# Mutating a minibinder against a DUF1836 domain-containing protein

The target is a DUF1836 domain-containing protein from Lachnoclostridium.

Target sequence: MAICFPGTVIERKDLTSREFFGVFRVTKGLMLAQVREITGLDTTTIQNWINRGWVKNPVDKRYSENQLASILLIQMLRDVMKLDHIAKLFDYLKKKEFGDSEEVLLISEAELYHYVCDMLDSIDYDIILTPKELERAILMTLSTYVEPYEGAKRRVVNVLKIILVYYASAIVKHRADSIFTDIMNE

Starting binder sequence: DEDDEDEEVERELERVVERARKKGHDVDSIGSAFDKLSPAQKASFALFLKLFGRGDDVDVVLAFIKELSQ

Predicted structure:
Amino acid sequence: MAICFPGTVIERKDLTSREFFGVFRVTKGLMLAQVREITGLDTTTIQNWINRGWVKNPVDKRYSENQLASILLIQMLRDVMKLDHIAKLFDYLKKKEFGDSEEVLLISEAELYHYVCDMLDSIDYDIILTPKELERAILMTLSTYVEPYEGAKRRVVNVLKIILVYYASAIVKHRADSIFTDIMNE
Amino acid sequence: DEDDEDEEVERELERVVERARKKGHDVDSIGSAFDKLSPAQKASFALFLKLFGRGDDVDVVLAFIKELSQ
Repeated sequence: MAICFPGTVIERKDLTSREFFGVFRVTKGLMLAQVREITGLDTTTIQNWINRGWVKNPVDKRYSENQLASILLIQMLRDVMKLDHIAKLFDYLKKKEFGDSEEVLLISEAELYHYVCDMLDSIDYDIILTPKELERAILMTLSTYVEPYEGAKRRVVNVLKIILVYYASAIVKHRADSIFTDIMNE
Repeated sequence: DEDDEDEEVERELERVVERARKKGHDVDSIGSAFDKLSPAQKASFALFLKLFGRGDDVDVVLAFIKELSQ
């Protein structure tokens, strides 16, 4: 089990990500300072992601749970995925049918983040690295997911595979970097 | 230590309750609401106190503990 919620600098202390997000039931959103405290990100980085369209603008200076989840997912992956590939991943989860000016996500960013955290809490690296076992575990986790149209669940499964394997590699890379730093800076 | 963290949470809650009382809120039930929380709920509330326990967010704090204690 990770010490911090994925993408954050906040210790989990045995909470689920859903319990962590429970604050959004009593507030419409977080101020920028609170987002920075949760993520460790500076204002320039957050503003750049908004300017590039990867994170929606806050409303009345408040970041919604979906806006926070977007930031956390990007922070989880950016050390091992190019940012434009992360953007393609999010685009893959959008409804891309016929001339709609409005894009509708197949799954909210918060719900996606919570499924990722559920998976990370319940499975070992052995399962993540075994394609059949990973897919089986994802399908069990998604038993409560109601697809908005036929085929949407398959797209969510594919995205979860990508996120989970990349994030596992990010953790291993950070461990390797830490070992290198500890040894070489003696 | 978990015991030391619980004491810090209780002290911070007392500060928030005192601010709420000075602003005229009814806080008599807040202690009992906190005591009803599960360990996970107390940990979630402790994080919430850290993020919202300063400034003018006292009504958000009171709303959150009431929602958790239901």

All structures and binding effects described here were computed, not measured.

## Step 1: Ala40→Lys

The predicted effect of Ala40→Lys was positive, and it was kept. In the binder's third helix, alanine had only grazed the target's Leu15 and Glu19. Lysine packed against both and formed a salt bridge with Glu19, probably benefiting from a long hydrocarbon stem that ends in a positive charge.

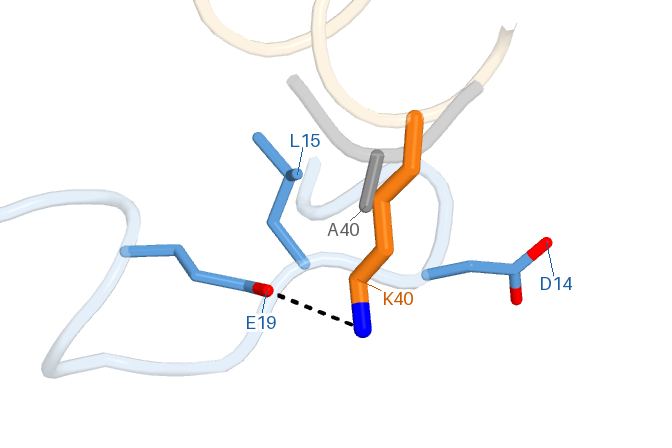
Ala40→Lys, with the old side chain in gray, the new one in orange, and the target's Asp14, Leu15 and Glu19 in blue. These views use one predicted model apiece and draw its polar contacts as dashes; the description keeps to bonds found in a majority of the models.

## Step 2: Glu10→Arg/Phe48→Met/Lys50→Arg

This variant was expected to be a stronger binder and became the best design so far. Lys50 had hardly reached the target's Glu37, whereas arginine made a salt bridge to it, a plausible but unisolated source of the gain. Binder Met48 lay against the target's Val23 as phenylalanine had, and position 10 remained without lasting contact.

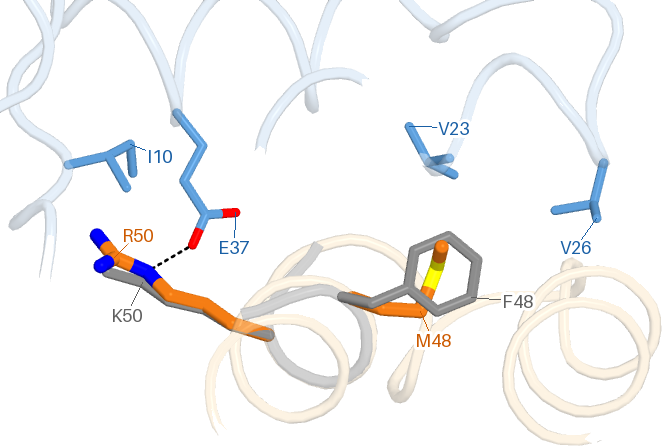
Phe48→Met and Lys50→Arg with the target's Ile10, Val23, Val26 and Glu37.

## Step 3: Glu5→Asp/Leu47→Val/Phe52→Gln

Far inferior by the score, this combination was discarded. Binder Phe52 had covered the target's Val23, Leu30 and Gln34, which polar glutamine only brushed. Val47 still met the target's Ile10 and Phe20, and Asp5 gained a salt bridge to its Lys13. Losing aromatic cover over a largely nonpolar patch seemed the likeliest cost.

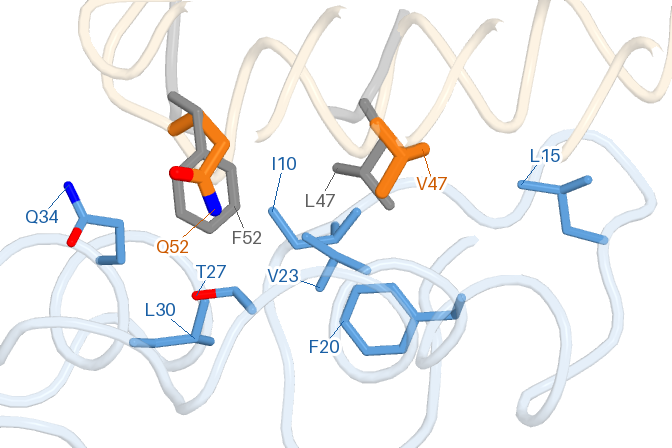
Phe52→Gln and Leu47→Val with the target's Ile10, Phe20, Val23, Leu30 and Gln34.

## Step 4: Asp57→Ala/Glu67→Arg

These mutations were predicted to be harmful and were dropped. Binder Asp57, in a loop, had formed a salt bridge with the target's Arg62, and Glu67, in the fourth helix, with its Arg25. Both bridges vanished, and the new arginine may also have been repelled by Arg25.

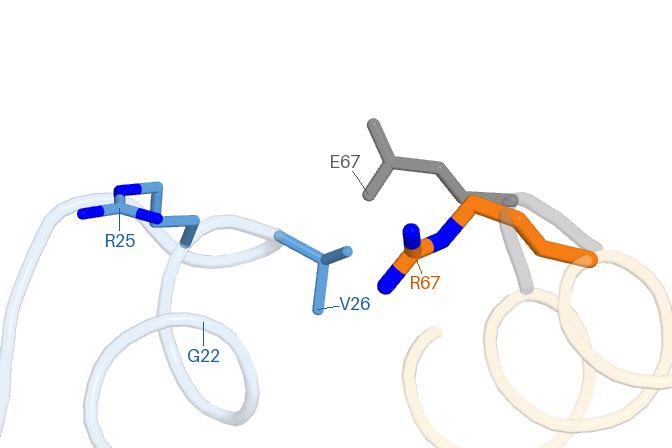
Glu67→Arg with the target's Gly22, Arg25 and Val26.

## Step 5: Leu47→Ile/Glu67→Asp

The pair proved superior by the score and was carried forward. Binder Ile47 retained leucine's contacts with the target's Ile10 and Phe20. The shorter Asp67 preserved the salt bridge to the target's Arg25 while its packing shifted to Val26. Both conservative changes kept their site's chemistry, and either may have refined the fit.

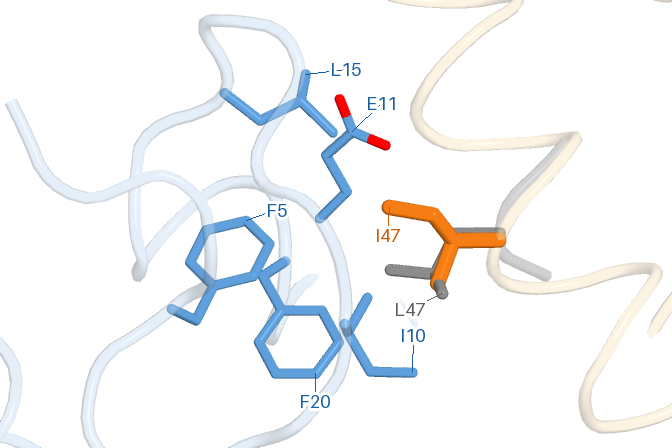
Leu47→Ile with the target's Phe5, Ile10, Glu11, Leu15 and Phe20.

## Step 6: Arg19→Val/Pro39→Ser/Met48→Phe

A weaker binder was expected from this set, so it was rejected. Binder position 48 rested on the target's Val23 with either side chain, and positions 19 and 39 had no persistent target contact before or after. The contacts did not explain the decline.

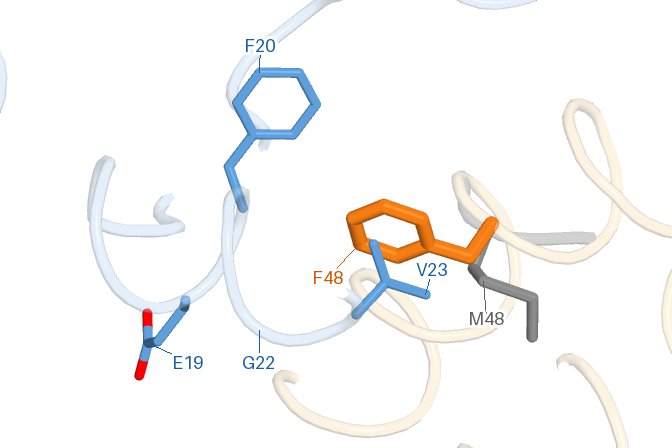
Met48→Phe with the target's Glu19, Phe20, Gly22 and Val23.

## Step 7: Ser44→Met/Met48→Phe/Val60→Leu

Together, these mutations were predicted to be helpful and gave a new best design so far. Binder Met44 extended serine's contact with the target's Leu15 to Glu19. Phe48 reached the target's Val26 as well as Val23, and Leu60 packed on Val26 where valine had met Thr27.

Broader hydrophobic packing apparently outweighed the loss of binder Asp57's links to the target's Gln34 and Arg62. Met48→Phe had also featured in step 6, so it could not be credited alone.

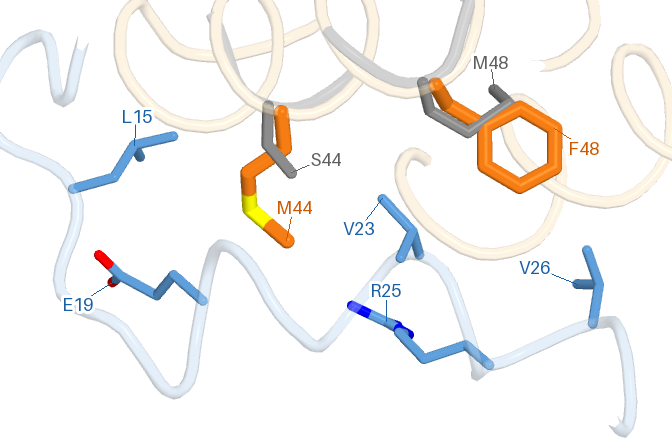
Ser44→Met and Met48→Phe with the target's Leu15, Glu19, Val23, Arg25 and Val26.

## Step 8: Arg54→Gly

Arg54→Gly was predicted to be harmless but offered no clear gain, and arginine stayed. Neither residue at this binder loop position engaged the target consistently, which fitted the neutral result.

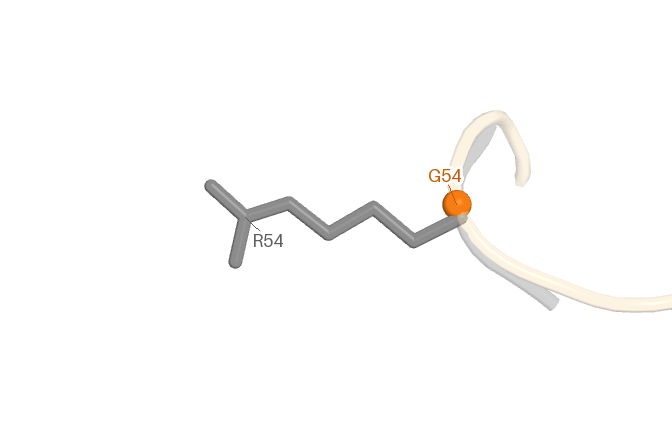
Arg54→Gly, with no target residue near enough to draw.

## Step 9: Leu51→Tyr

The predicted effect was strongly negative, and leucine was retained. Binder Leu51 had nestled among the target's Val23, Gln34, Glu37 and Ile38, its backbone hydrogen-bonded to Gln34. Tyrosine lost that bond and packed only against the target's Ile10 and Glu37. This lone mutation suggested that the site suited a branched aliphatic chain better than a long, rigid phenol.

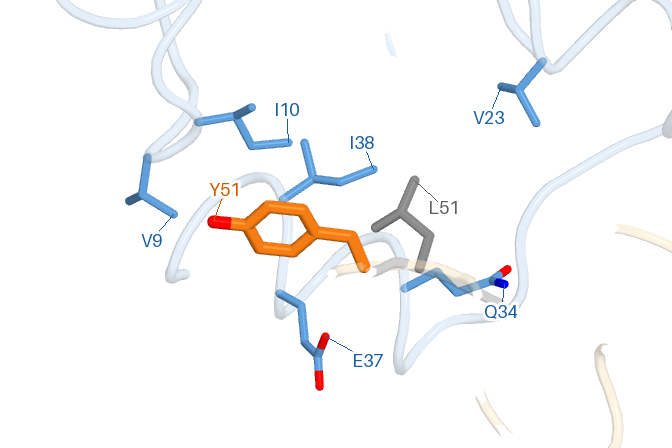
Leu51→Tyr with the target's Val9, Ile10, Val23, Gln34, Glu37 and Ile38.

## Step 10: Glu2→Ser/Pro39→Ser/Gly53→Pro

This variant was inferior by the score and was set aside. None of these binder positions held a steady target contact, yet packing was lost at the target's Leu15, Val23 and Val26. Proline may have strained the binder's loop at position 53, although Pro39→Ser, shared with step 6, was also suspect.

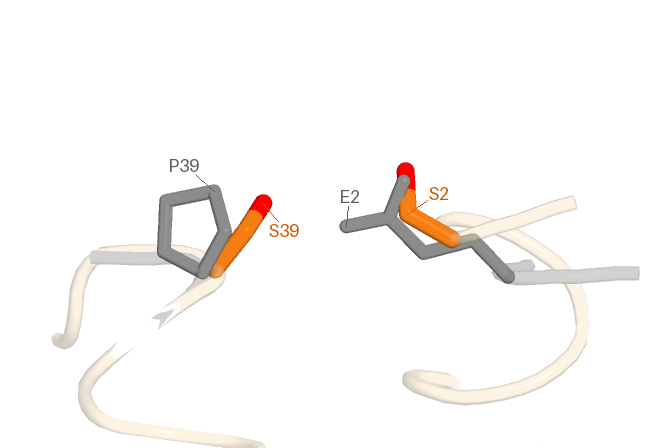
Glu2→Ser and Pro39→Ser, with no target residue near enough to draw.

## Step 11: Ala43→Pro/Phe48→Tyr/Phe52→Asp

The result was expected to be a much weaker binder and was abandoned. No reliable bound arrangement emerged, leaving the new contacts unknown. Binder Ala43 had met the target's Leu15, Phe48 its Val23 and Val26, and Phe52 its Leu30 and Gln34. Proline could have disrupted the helix, while the hydroxyl and carboxylate probably suited these mostly nonpolar surfaces poorly.

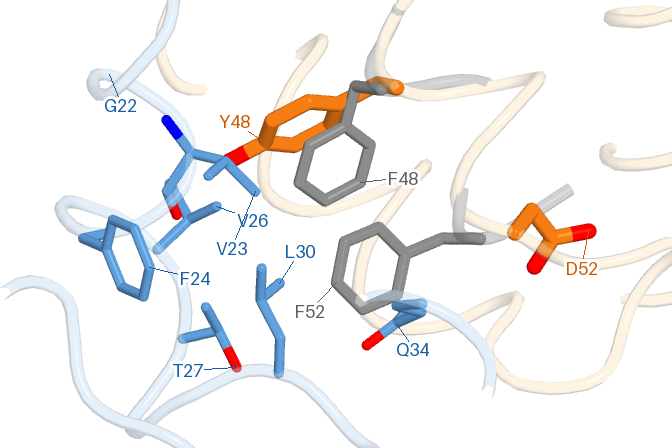
Phe48→Tyr and Phe52→Asp with the target's Val23, Val26, Leu30 and Gln34.

## Step 12: Glu5→Gln/Phe64→Val/Asp67→Phe

Predicted to be very harmful, these mutations were not kept. Binder Phe64 had spanned the target's Gly22, Arg25 and Val26, but the smaller valine merely skimmed Val26. Removing the binder's acids at positions 5 and 67 also broke salt bridges to the target's Lys13 and Arg25. Each loss may have contributed.

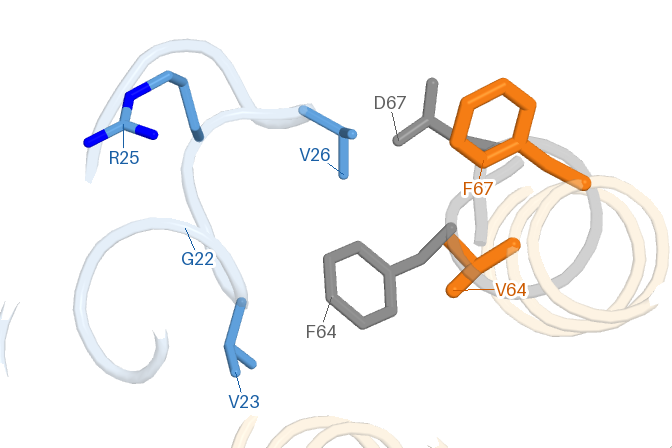
Phe64→Val and Asp67→Phe with the target's Gly22, Val23, Arg25 and Val26.

## Step 13: Lys40→Phe/Leu51→Gln/Phe52→Tyr

This set was far inferior by the score and was rejected. The binder could not be placed on the target with confidence, so any explanation was tentative. Phe40 lacked the charge to pair with the target's Glu19, while Gln51 and Tyr52 added polar groups where the earlier side chains had packed against its Ile38 and Leu30.

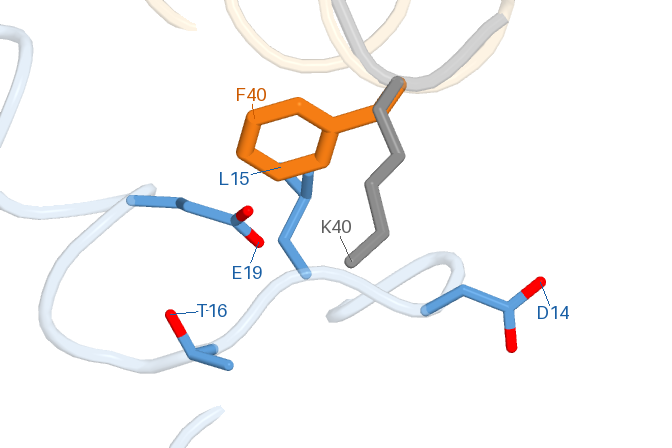
Lys40→Phe, laid onto the earlier design's pose, with the target's Asp14, Leu15, Thr16 and Glu19.

## Step 14: Val9→Leu/Ser38→Asp/Phe45→Leu

The predicted effect was positive, and all three mutations were adopted. None of these binder positions contacted the target steadily, though the backbone of binder Asp67 gained a hydrogen bond to the target's Arg25. A subtle change in the binder's own fold was possible, but the contacts left the cause unclear.

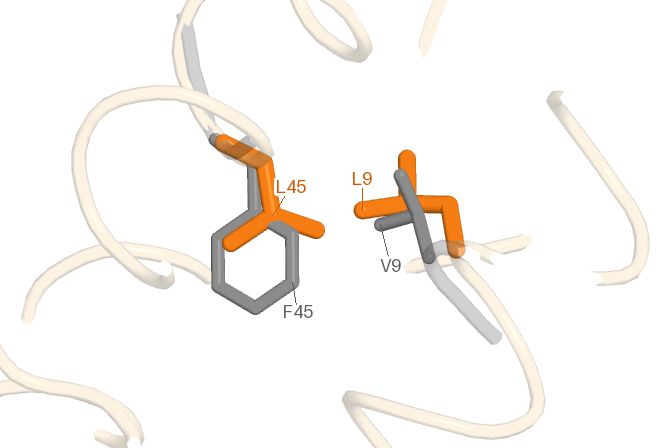
Val9→Leu and Phe45→Leu, with no target residue near enough to draw.

## Step 15: Met44→Val/Leu60→Tyr/Asp67→Tyr

Expected to be a weaker binder, this variant did not replace the best design so far. Binder Val44 only grazed the target's Leu15 and Glu19, where methionine had packed. Tyr60 met the target's Thr27 instead of Val26. Tyr67 hydrogen-bonded to the target's Arg25 but could not supply aspartate's charge. Shorter reach and the lost salt bridge plausibly contributed.

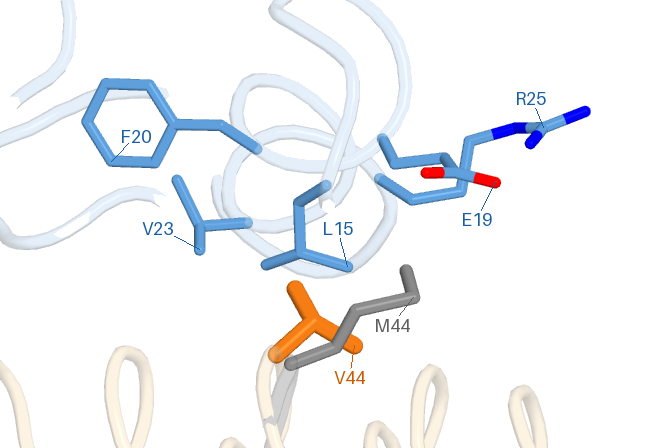
Met44→Val with the target's Leu15, Glu19, Phe20, Val23 and Arg25.

## What the target wants from a binder

The best design overall came from step 14. It was far superior to the start by the score, with a confidently predicted interface.

Final binder sequence: DEDDEDEELRRELERVVERARKKGHDVDSIGSAFDKLDPKQKAMLAIFLRLFGRGDDVDLVLAFIKDLSQ

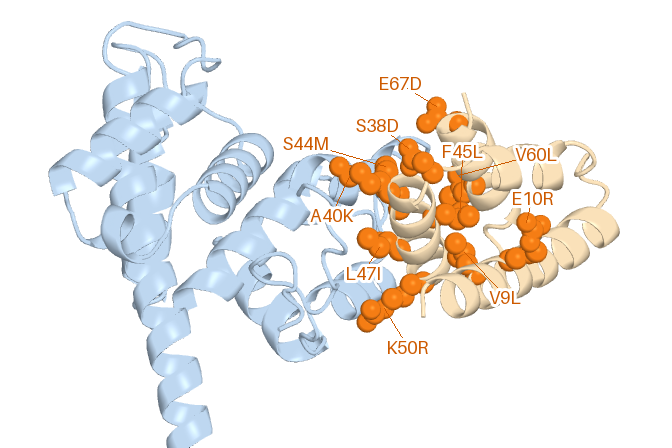
The final complex, with the target in pale blue, the binder in pale orange, and side chains that differ from the start as orange spheres.

The predictions favored a hydrophobic face on the binder's third and fourth helices. Binder Ala43 and Met44 covered the target's Leu15, and Ile47 its Ile10 and Phe20. Binder Phe48, Leu51 and Phe52 spread across the target's Val23, Val26, Leu30, Gln34 and Ile38, while Leu60, Ala63 and Phe64 gathered around its Val26.

Complementary charges were favored alongside this face: binder Lys40 for the target's Glu19, Arg50 for its Glu37, and an acid at position 67 for its Arg25.

The predictions argued against tyrosine at binder position 51, polar replacements for Phe52, small side chains at 44 and 64, removing the acid at 67, and new prolines at 43 or 53. Of these cautions, only the first rested on an isolated mutation.